# Mutating a minibinder against a Bacillaceae hydrolase

The target was a hydrolase from Bacillaceae: MKGAAARKYANSSSECIYHPDHPQFDRMQQLIETLKRPDLSPSERERFSKERTKLSLFHPDKYDEYFPLGIHKKMSAPRMDFFIREEMIFDVTRELEKISTNTLILSGRHDVQCPLSFSLEMNELIPKSQLIVFNESNHYPFLEEKSLFRQVISTYLKETVSY

The starting minibinder was: GDLPDFFGAVFVFKNDDNKLVPVISNPNYVEDDGFSLLGMFVFYDKKKDRIIVVFVFEDKDGKIKVVEVIIDPDDKVTIYELN

Folding the sequences together gives this model.
């Protein structure tokens, strides 16, 4: 199983919504505390969860566009054992400067949970890294800019394939 | 179901034989829904020209939860929660 990330560094910047100086800090904390209540109905929990997610969207009014109905459905898990096996081989708790492989860093420009300055530092420290910034995304670029996200991944894999 | 607040993250990957494997498996973990993000993968499915993003979480009881986000060529997104 993989080790902890640098969450304390993200929380040290006022660009991070979890820093007390962030304009939405109080609202985020209120929503977190509300969602801990065991007496919320399912519809109330869904409503407050949606409000919390909107704090991490560049265009909160487009929530329904980003999160279509199929996103939250429970599905049978015919492949769960396969994915668990594949994912349990990771151990990536390393110094960034020692990462010697080609590395792609993807970041929403407006990410309030992991501010851009953190991704910029990773790009500086990881020797063979490329940073792609999604200019109209906060925390969810794979939903907020899904076409560009797909294009970036497919292009990166094509360009980095060895001859 | 409810997805953890840190679902979605800065994605840091290396290219490993036509798949992206996380370099930093839990970059922005926040303990606020009882989930820990253990890892994330991105696969390119060349046959269907689609991206499959896989999130692996651990709940407070240590039980593994896997979420798949599939992005098809026409920008259709499908999310599977594997139990």
């Amino acid at each position: 199983m993989k080790g902890a990330a640098a969450r304390k560094y993200a929380n040290s910047s006022s660009e991070c919504i979890y820093h007390p100086d962030h304009p939405q800090f109080d609202r985020m904390q209120q929503l977190i505390e509300t969602l801990k209540r065991p007496d919320l109905s399912p519809s109330e929990r869904e409503r407050f969860s949606k409000e919390r997610t909107k704090l991490s969207l560049f265009h909160p009014d487009k929530y329904d566009e980003y999160f279509p109905l199929g996103i939250h459905k429970k599905m049978s898990a015919p492949r769960m054992d396969f994915f668990i096996r594949e994912e349990m081989i990771f151990d990536v708790t390393r110094e960034l400067e020692k990462i010697s492989t080609n590395t792609l860093i993807l970041s929403g420009r407006h990410d309030v949970q992991c501010p851009l300055s953190f991704s910029l530092e990773m790009n500086e420290l990881i020797p063979k890294s490329q940073l792609i910034v999604f200019n109209e995304s906060n925390h969810y670029p794979f939903l907020e800019e899904k076409s560009l996200f797909r294009q970036v991944i497919s292009t990166y894999l094509k360009e980095t394939v060895s001859y | 179901g409810d997805l953890p607040d840190f679902f979605g993250a800065v994605f840091v990957f290396k290219n490993d034989d036509n798949k992206l494997v996380p370099v930093i498996s839990n970059p922005n973990y926040v303990e606020d829904d009882g989930f820990s993000l253990l890892g994330m993968f991105v696969f390119y499915d060349k046959k269907k020209d689609r991206i499959i993003v896989v999130f692996v979480f651990e709940d407070k009881d240590g039980k593994i939860k896997v979420v798949e986000v599939i992005i098809d060529p026409d920008d259709k997104v499908t999310i599977y929660e594997l139990n």

Every structure and outcome here was computed, and nothing about binding was tested experimentally.

## Step 1: L82->V

Binder L82, on strand 6, rested against target M80. With L82->V the design scored level with the start, which remained the working design. Valine met target S76 and A77 instead, apparently trading one small contact for another.

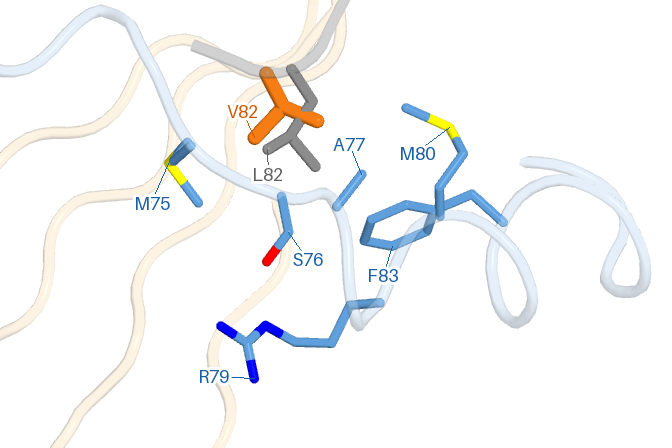
L82->V near target S76, A77 and M80, with the old side chain gray, the new one orange and target residues blue. Only one of the repeated predictions is pictured each time, with dashes for its possible hydrogen bonds; some don't hold up in repeat predictions, and the text doesn't count them.

## Step 2: V12->T, F41->Y, V77->E, E81->K

Binder V12 touched target I105 and M122, F41 met target E87 and F90, V77 lay against target L143 and K146, and E81 grazed target K73 and K74. The variant ranked lower and was dropped.

The binder shifted. T12 kept only target M122, Y41 moved to target E86, E77 had no stable partner, and K81 stayed peripheral. Adding polarity at packed positions probably contributed.

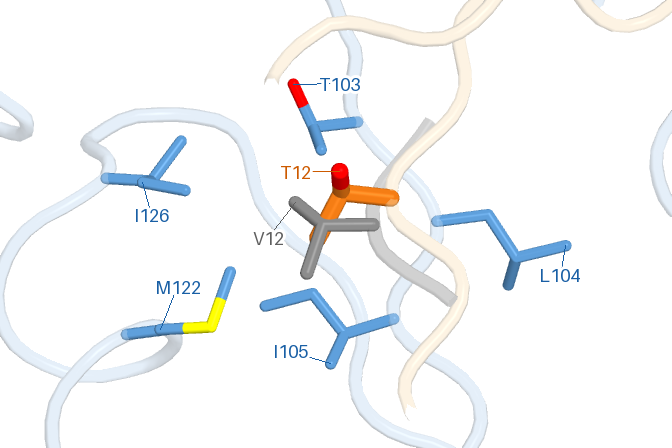
V12->T beside target I105 and M122.

## Step 3: L3->Y, P22->W, F55->Y, L82->H

These binder residues touched target I71, F90, F142 and M80, respectively. The variant came out far behind in the prediction and was discarded. It could not be placed reliably on the target, so no contacts explained the loss, though added bulk or polarity at hydrophobic sites was plausible.

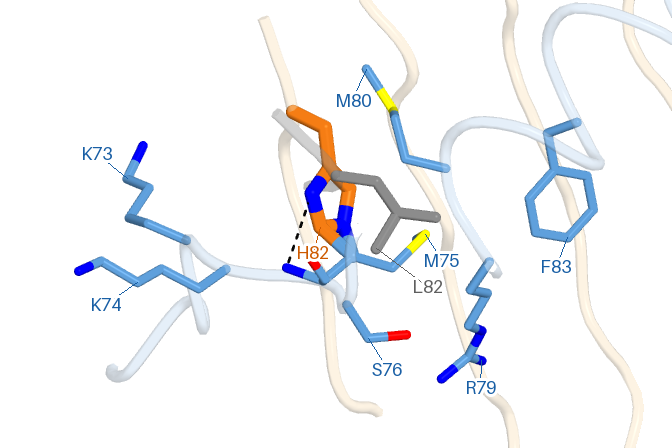
L82->H near target K74, S76 and M80.

## Step 4: F7->G

Binder F7, in the N-terminal loop, leaned on target F142. Removing its side chain was predicted to improve binding, and this became the working design.

G7 only brushed the target, but binder F6 took over the contact with F142. Binder D5 exchanged its salt bridge to target R52 for hydrogen bonds to target Q113 and Y140. Glycine's flexibility may have let its neighbours settle more favorably.

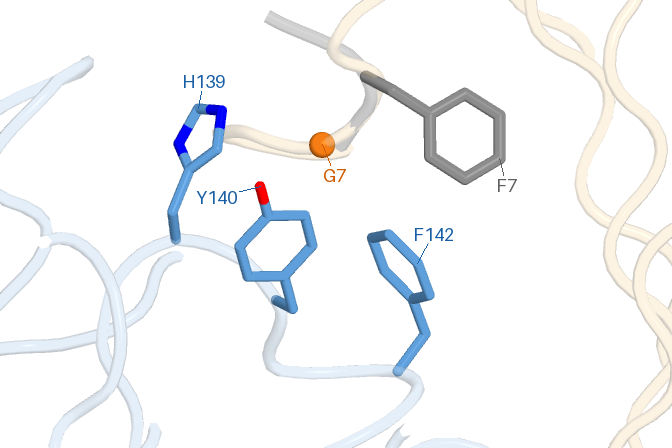
F7->G beside target H139, Y140 and F142.

## Step 5: G8->R, L20->F, V53->F, D75->N

Binder G8 hydrogen-bonded through its backbone to target H139, L20 had no stable partner, V53 touched target F149, and D75 met target K146 and S147. The variant scored far below the working design and was dropped. No reliable binding mode emerged. Crowding at binder position 8 or 53 was one possible cause.

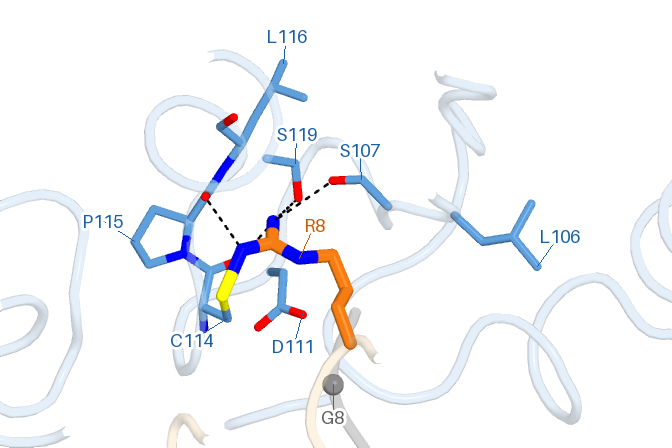
G8->R near target L106, D111 and C114.

## Step 6: F13->Y, K19->Y, F41->I, V53->I

Binder F13 touched target I99 and T103, K19 grazed target E86, F41 met target F83 and E87, and V53 contacted target F149. The modelled interface deteriorated sharply, and the set was rejected.

In a shifted pose, Y13 met target T101, Y19 and I41 reached target F82, and I53 added target F142. Contacts with target Y140, Y156 and I84 disappeared elsewhere, perhaps outweighing the new ones.

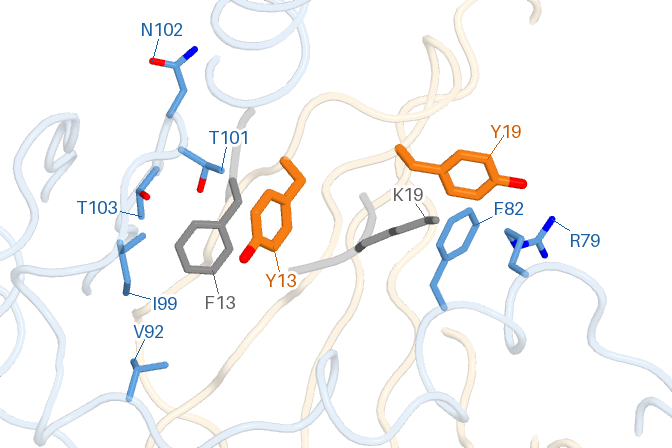
F13->Y and K19->Y with target F82, I99, T101 and T103.

## Step 7: K19->W, I51->Y, V53->W, Y80->Q

Binder K19 grazed target E86, I51 lay against target F149, R150 and I153, V53 also met F149, and Y80 rested on target H72 and K74. The variant ranked far lower and was set aside. Its placement was uncertain, but large rings on binder strand 4 may not have fitted against the target helix carrying F149.

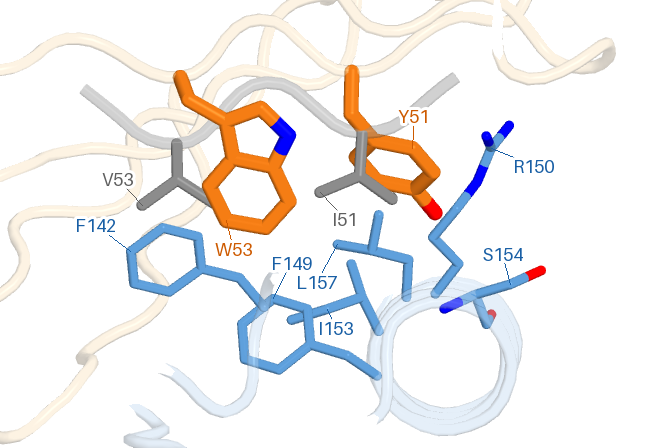
I51->Y and V53->W facing target F142, F149, R150 and I153.

## Step 8: F6->K, V12->F, F13->H, D75->E

Binder F6 touched target Y140 and F142, V12 paired its backbone with target L104, F13 met target I99 and T103, and D75 contacted target K146 and S147. These mutations were predicted to impair binding severely and were not kept. There was no dependable pose to inspect, although replacing packed phenylalanines with polar residues could have been costly.

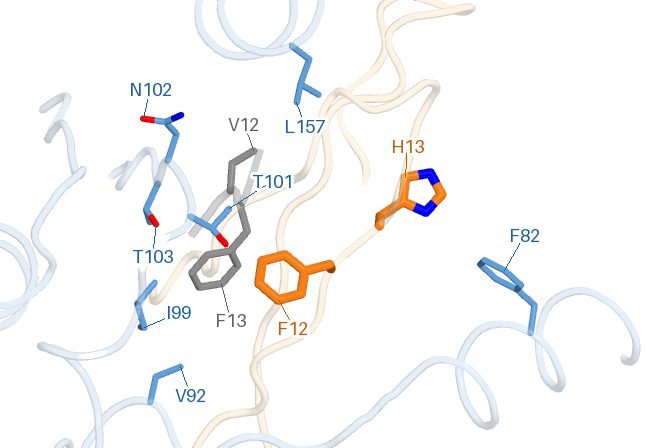
F13->H and V12->F, laid onto the earlier design's pose, near target I99, T101 and T103.

## Step 9: L3->E

Binder L3, in the N-terminal loop, sat against target I71. The mutant scored far below the working design and was discarded.

E3 merely skimmed target R52, the pose moved, and contacts with target Y140, F149 and Y156 were lost. The leucine probably anchored the loop on a hydrophobic spot, where a carboxylate would have had to shed water with no polar partner in return.

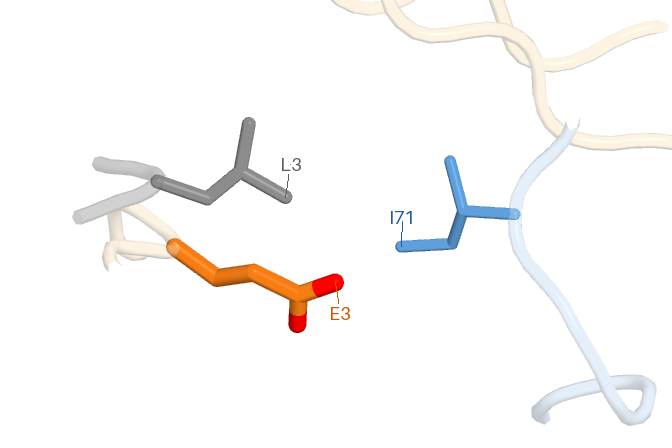
L3->E with target I71.

## Step 10: I79->W

Binder I79, on strand 6, nestled against target P68 and I71 and paired its backbone with target H72. The mutant came out behind in the prediction, so isoleucine stayed.

Tryptophan kept the backbone bond and reached target F67 and L143, but the binder shifted. Its F6 lost target Y140 and F142, and its D5 lost target Q113. The larger ring seemed to gain local packing at the N-terminal loop's expense.

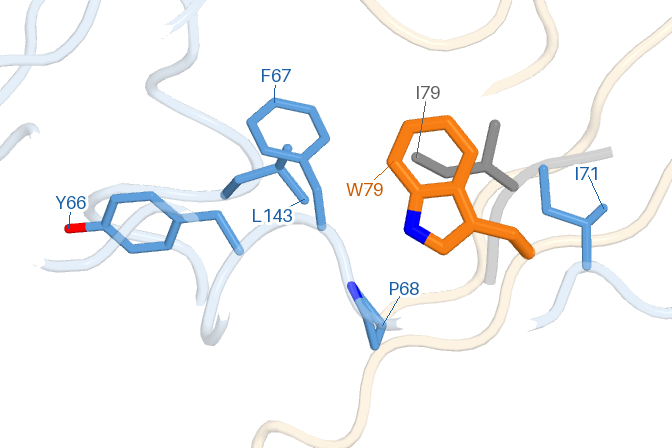
I79->W among target F67, P68, I71 and L143.

## Step 11: A9->G, V10->G, V53->I, K65->I

Binder A9 lightly touched target L106, D111, C114 and S119. V10 paired its backbone with target L106 and contacted target F149, as V53's side chain also did with F149, while K65 had no stable partner. The variant ranked higher and became the working design.

The pose shifted, with G10 keeping the backbone bond, G9 still in light contact and I65 unengaged. I53 now spanned target F142 and F149, binder F6 gained target F67, and binder V12 regained target I105 and M122. A more flexible chain and fuller hydrophobic packing may both have helped, but no mutation was isolated, and V53->I had also appeared in step 6.

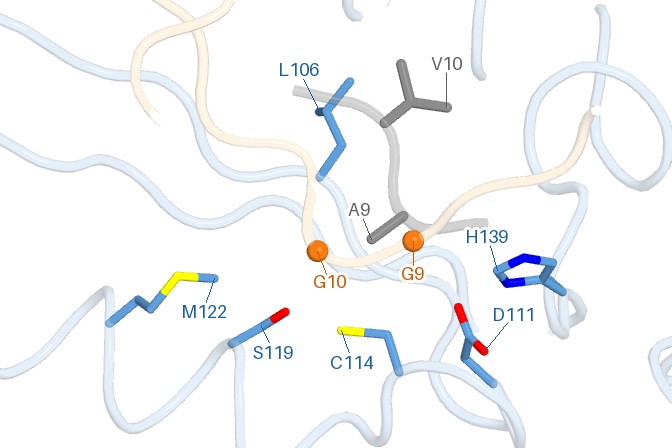
V10->G and A9->G near target L106, D111 and C114, with the old binder laid onto the new pose.

## Step 12: Y29->W, F55->K, E68->D, T78->S

Binder Y29 touched target R7, F55 lay on target F142, E68 formed a salt bridge with target K74, and T78 brushed target H72. The modelled interface deteriorated greatly, and the working design stood.

K55 and S78 made no lasting contact, W29 only grazed target R7, and D68 switched to target R79. Binder F41 and F43 both lost target F83. Putting a charge opposite the target's F142 ring was a likely contributor.

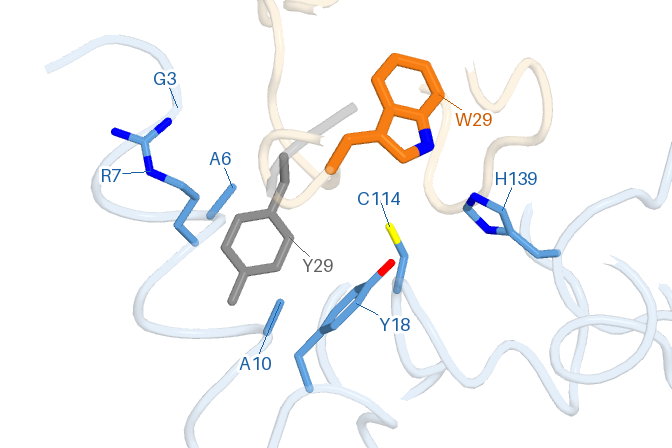
Y29->W near target A6, R7 and Y18.

## Step 13: F11->N, N15->A, D32->E, E58->Q

Binder F11 paired its backbone with target L106, N15 hydrogen-bonded to target T160, D32 touched target I32, and E58 grazed target K2. The variant scored above the working design and replaced it.

N11 made only faint contacts, A15 rested on target T160 without hydrogen bonds, E32 kept target I32, and Q58 had no stable partner. Elsewhere, binder D75 gained a salt bridge with target R150. That may have helped, but contacts at the mutated sites did not explain the gain.

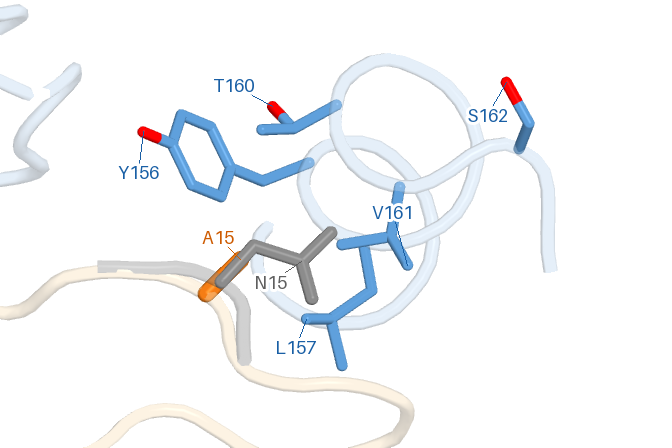
N15->A beside target L157, T160 and S162.

## Step 14: I79->W

In the new working design, binder I79 still touched target P68 and I71 and paired with target H72. Tryptophan was again predicted to impair binding and was dropped.

It reached target F67, F142 and L143, but the backbone bond vanished and the pose moved. Displacement in both backgrounds suggested that the ring was too large for this site.

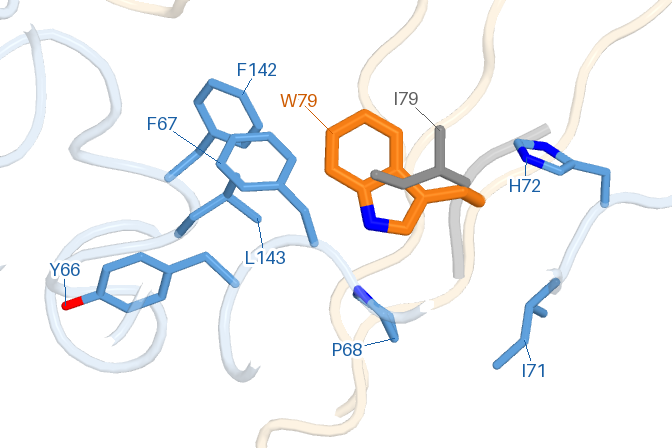
I79->W among target F67, P68, H72 and F142.

## Step 15: F13->V, G39->S, F41->Y, E68->L

Binder F13 paired with target L104 and touched target L106, G39 brushed target M88, F41 met target F83, E87 and M88, and E68 bridged to target K74. The variant came out far behind in the prediction and was rejected. With no trustworthy pose, the cause stayed open, although leucine could not have kept the salt bridge.

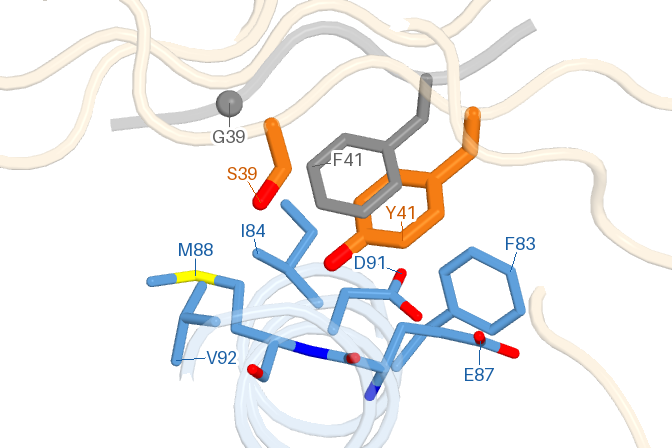
F41->Y and G39->S facing target F83, E87 and M88.

## Step 16: F6->I, K19->Q, V23->I, P73->N

Binder F6 touched target F67 and F142, K19 grazed target E87 and L157, V23 met target I99, and P73's backbone hydrogen-bonded to target R150. The ranking hardly changed, and the mutations were not carried forward.

I6, I23 and N73 kept target F142, I99 and R150, respectively, while Q19 stayed peripheral. Preserving hydrophobic character and the backbone bond probably made the set tolerable.

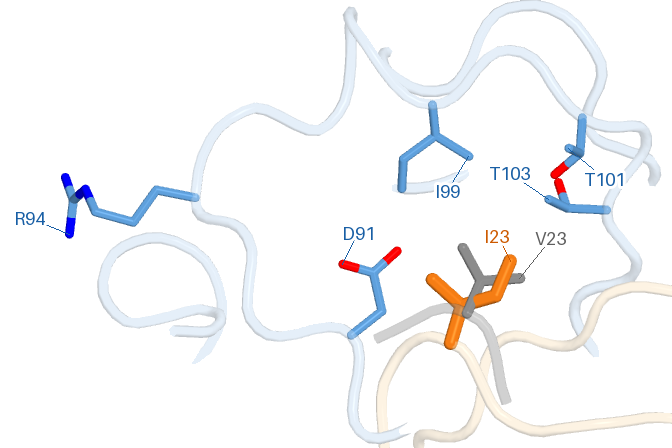
V23->I near target I99, T101 and T103.

## Step 17: I71->S, V77->S, I79->V, Y80->S

Binder I71 touched target F142 and K146, and V77 met target P68, L143 and K146. Binder I79 and Y80 lay along target P68, I71, H72 and K74. The variant ranked far lower and was dropped.

The serines made only glancing contacts, V79 kept just target I71, and the bonds to target R150 disappeared. Small, mostly polar side chains apparently could not cover this largely hydrophobic patch.

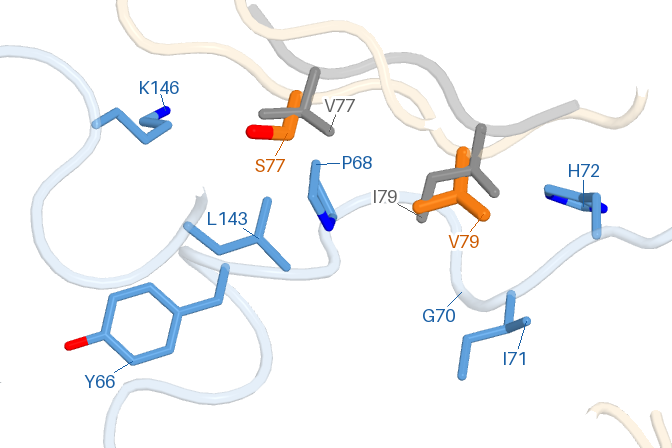
V77->S and I79->V near target P68, I71, L143 and K146.

## Step 18: P27->L, V77->A, I79->V, Y80->K

Binder P27 skimmed target A6 and M122. V77 touched target P68, L143 and K146, I79 met target P68, I71 and H72, and Y80 rested on target H72 and K74. The variant scored far below the working design and was discarded.

L27 gained packing against target F118 and M122, but A77 kept only target K146, V79 only target I71, and K80 nothing stable. Salt bridges to target K74 and R150 also went. As in step 17, stripping packing from strand 6 was the likely cost.

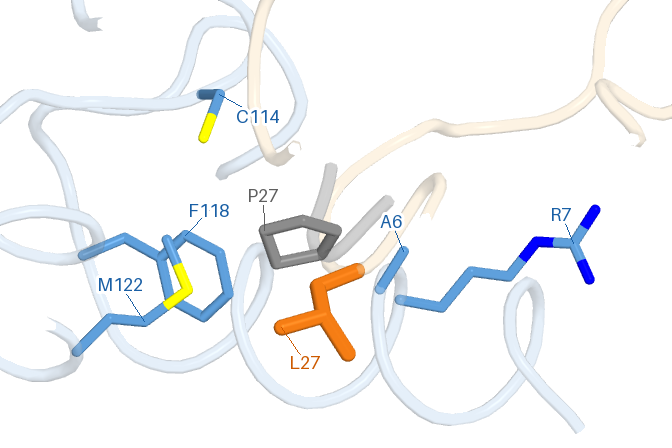
P27->L beside target A6, F118 and M122.

## The final design and what the predictions favored

The best design came from step 13 and ranked far above the start. It carried F7->G, A9->G, V10->G, F11->N, N15->A, D32->E, V53->I, E58->Q and K65->I.

Its sequence was: GDLPDFGGGGNVFKADDNKLVPVISNPNYVEEDGFSLLGMFVFYDKKKDRIIIVFVFQDKDGKIIVVEVIIDPDDKVTIYELN

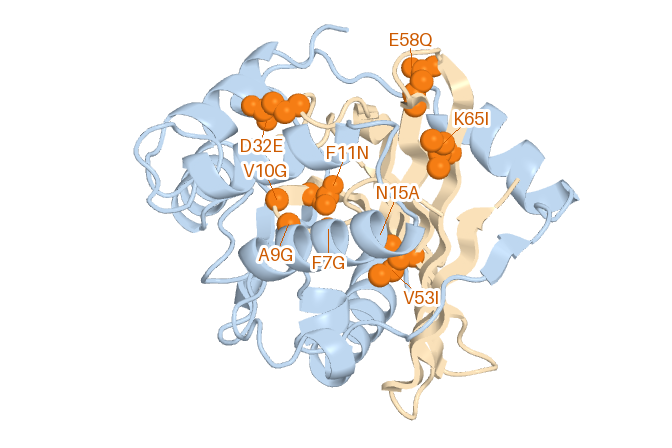
The whole final complex, with the target pale blue, the binder pale orange and side chains that differ from the start as orange spheres.

The predictions favored hydrophobic cover for target F142, L143 and F149, supplied by binder F6, I51, I53, F55, I71 and V77. Single mutations gave the clearest lessons: near target I71, binder position 3 preferred leucine to glutamate and position 79 preferred isoleucine to tryptophan, while position 7 did better as glycine than phenylalanine. Glycines at binder positions 9 and 10 were favored only as part of a group.

Around that patch, the best model paired binder strand 1 with target L104 and strand 6 with target H72 and K74. It kept aromatic binder residues F13 at target L106, F41 at target F83 and M88, and Y80 at target H72 and K74. Acidic binder residues D2, D33, E68 and D75 met target R45, R52, K74 and R150, respectively.

The predictions disfavored large rings at binder positions 51 and 53, a charge at 55, and small or polar replacements at 77 and 80, though that evidence came from combined mutations. Overall, they favored a flexible N-terminal loop and hydrophobic side chains that filled their sites without crowding them.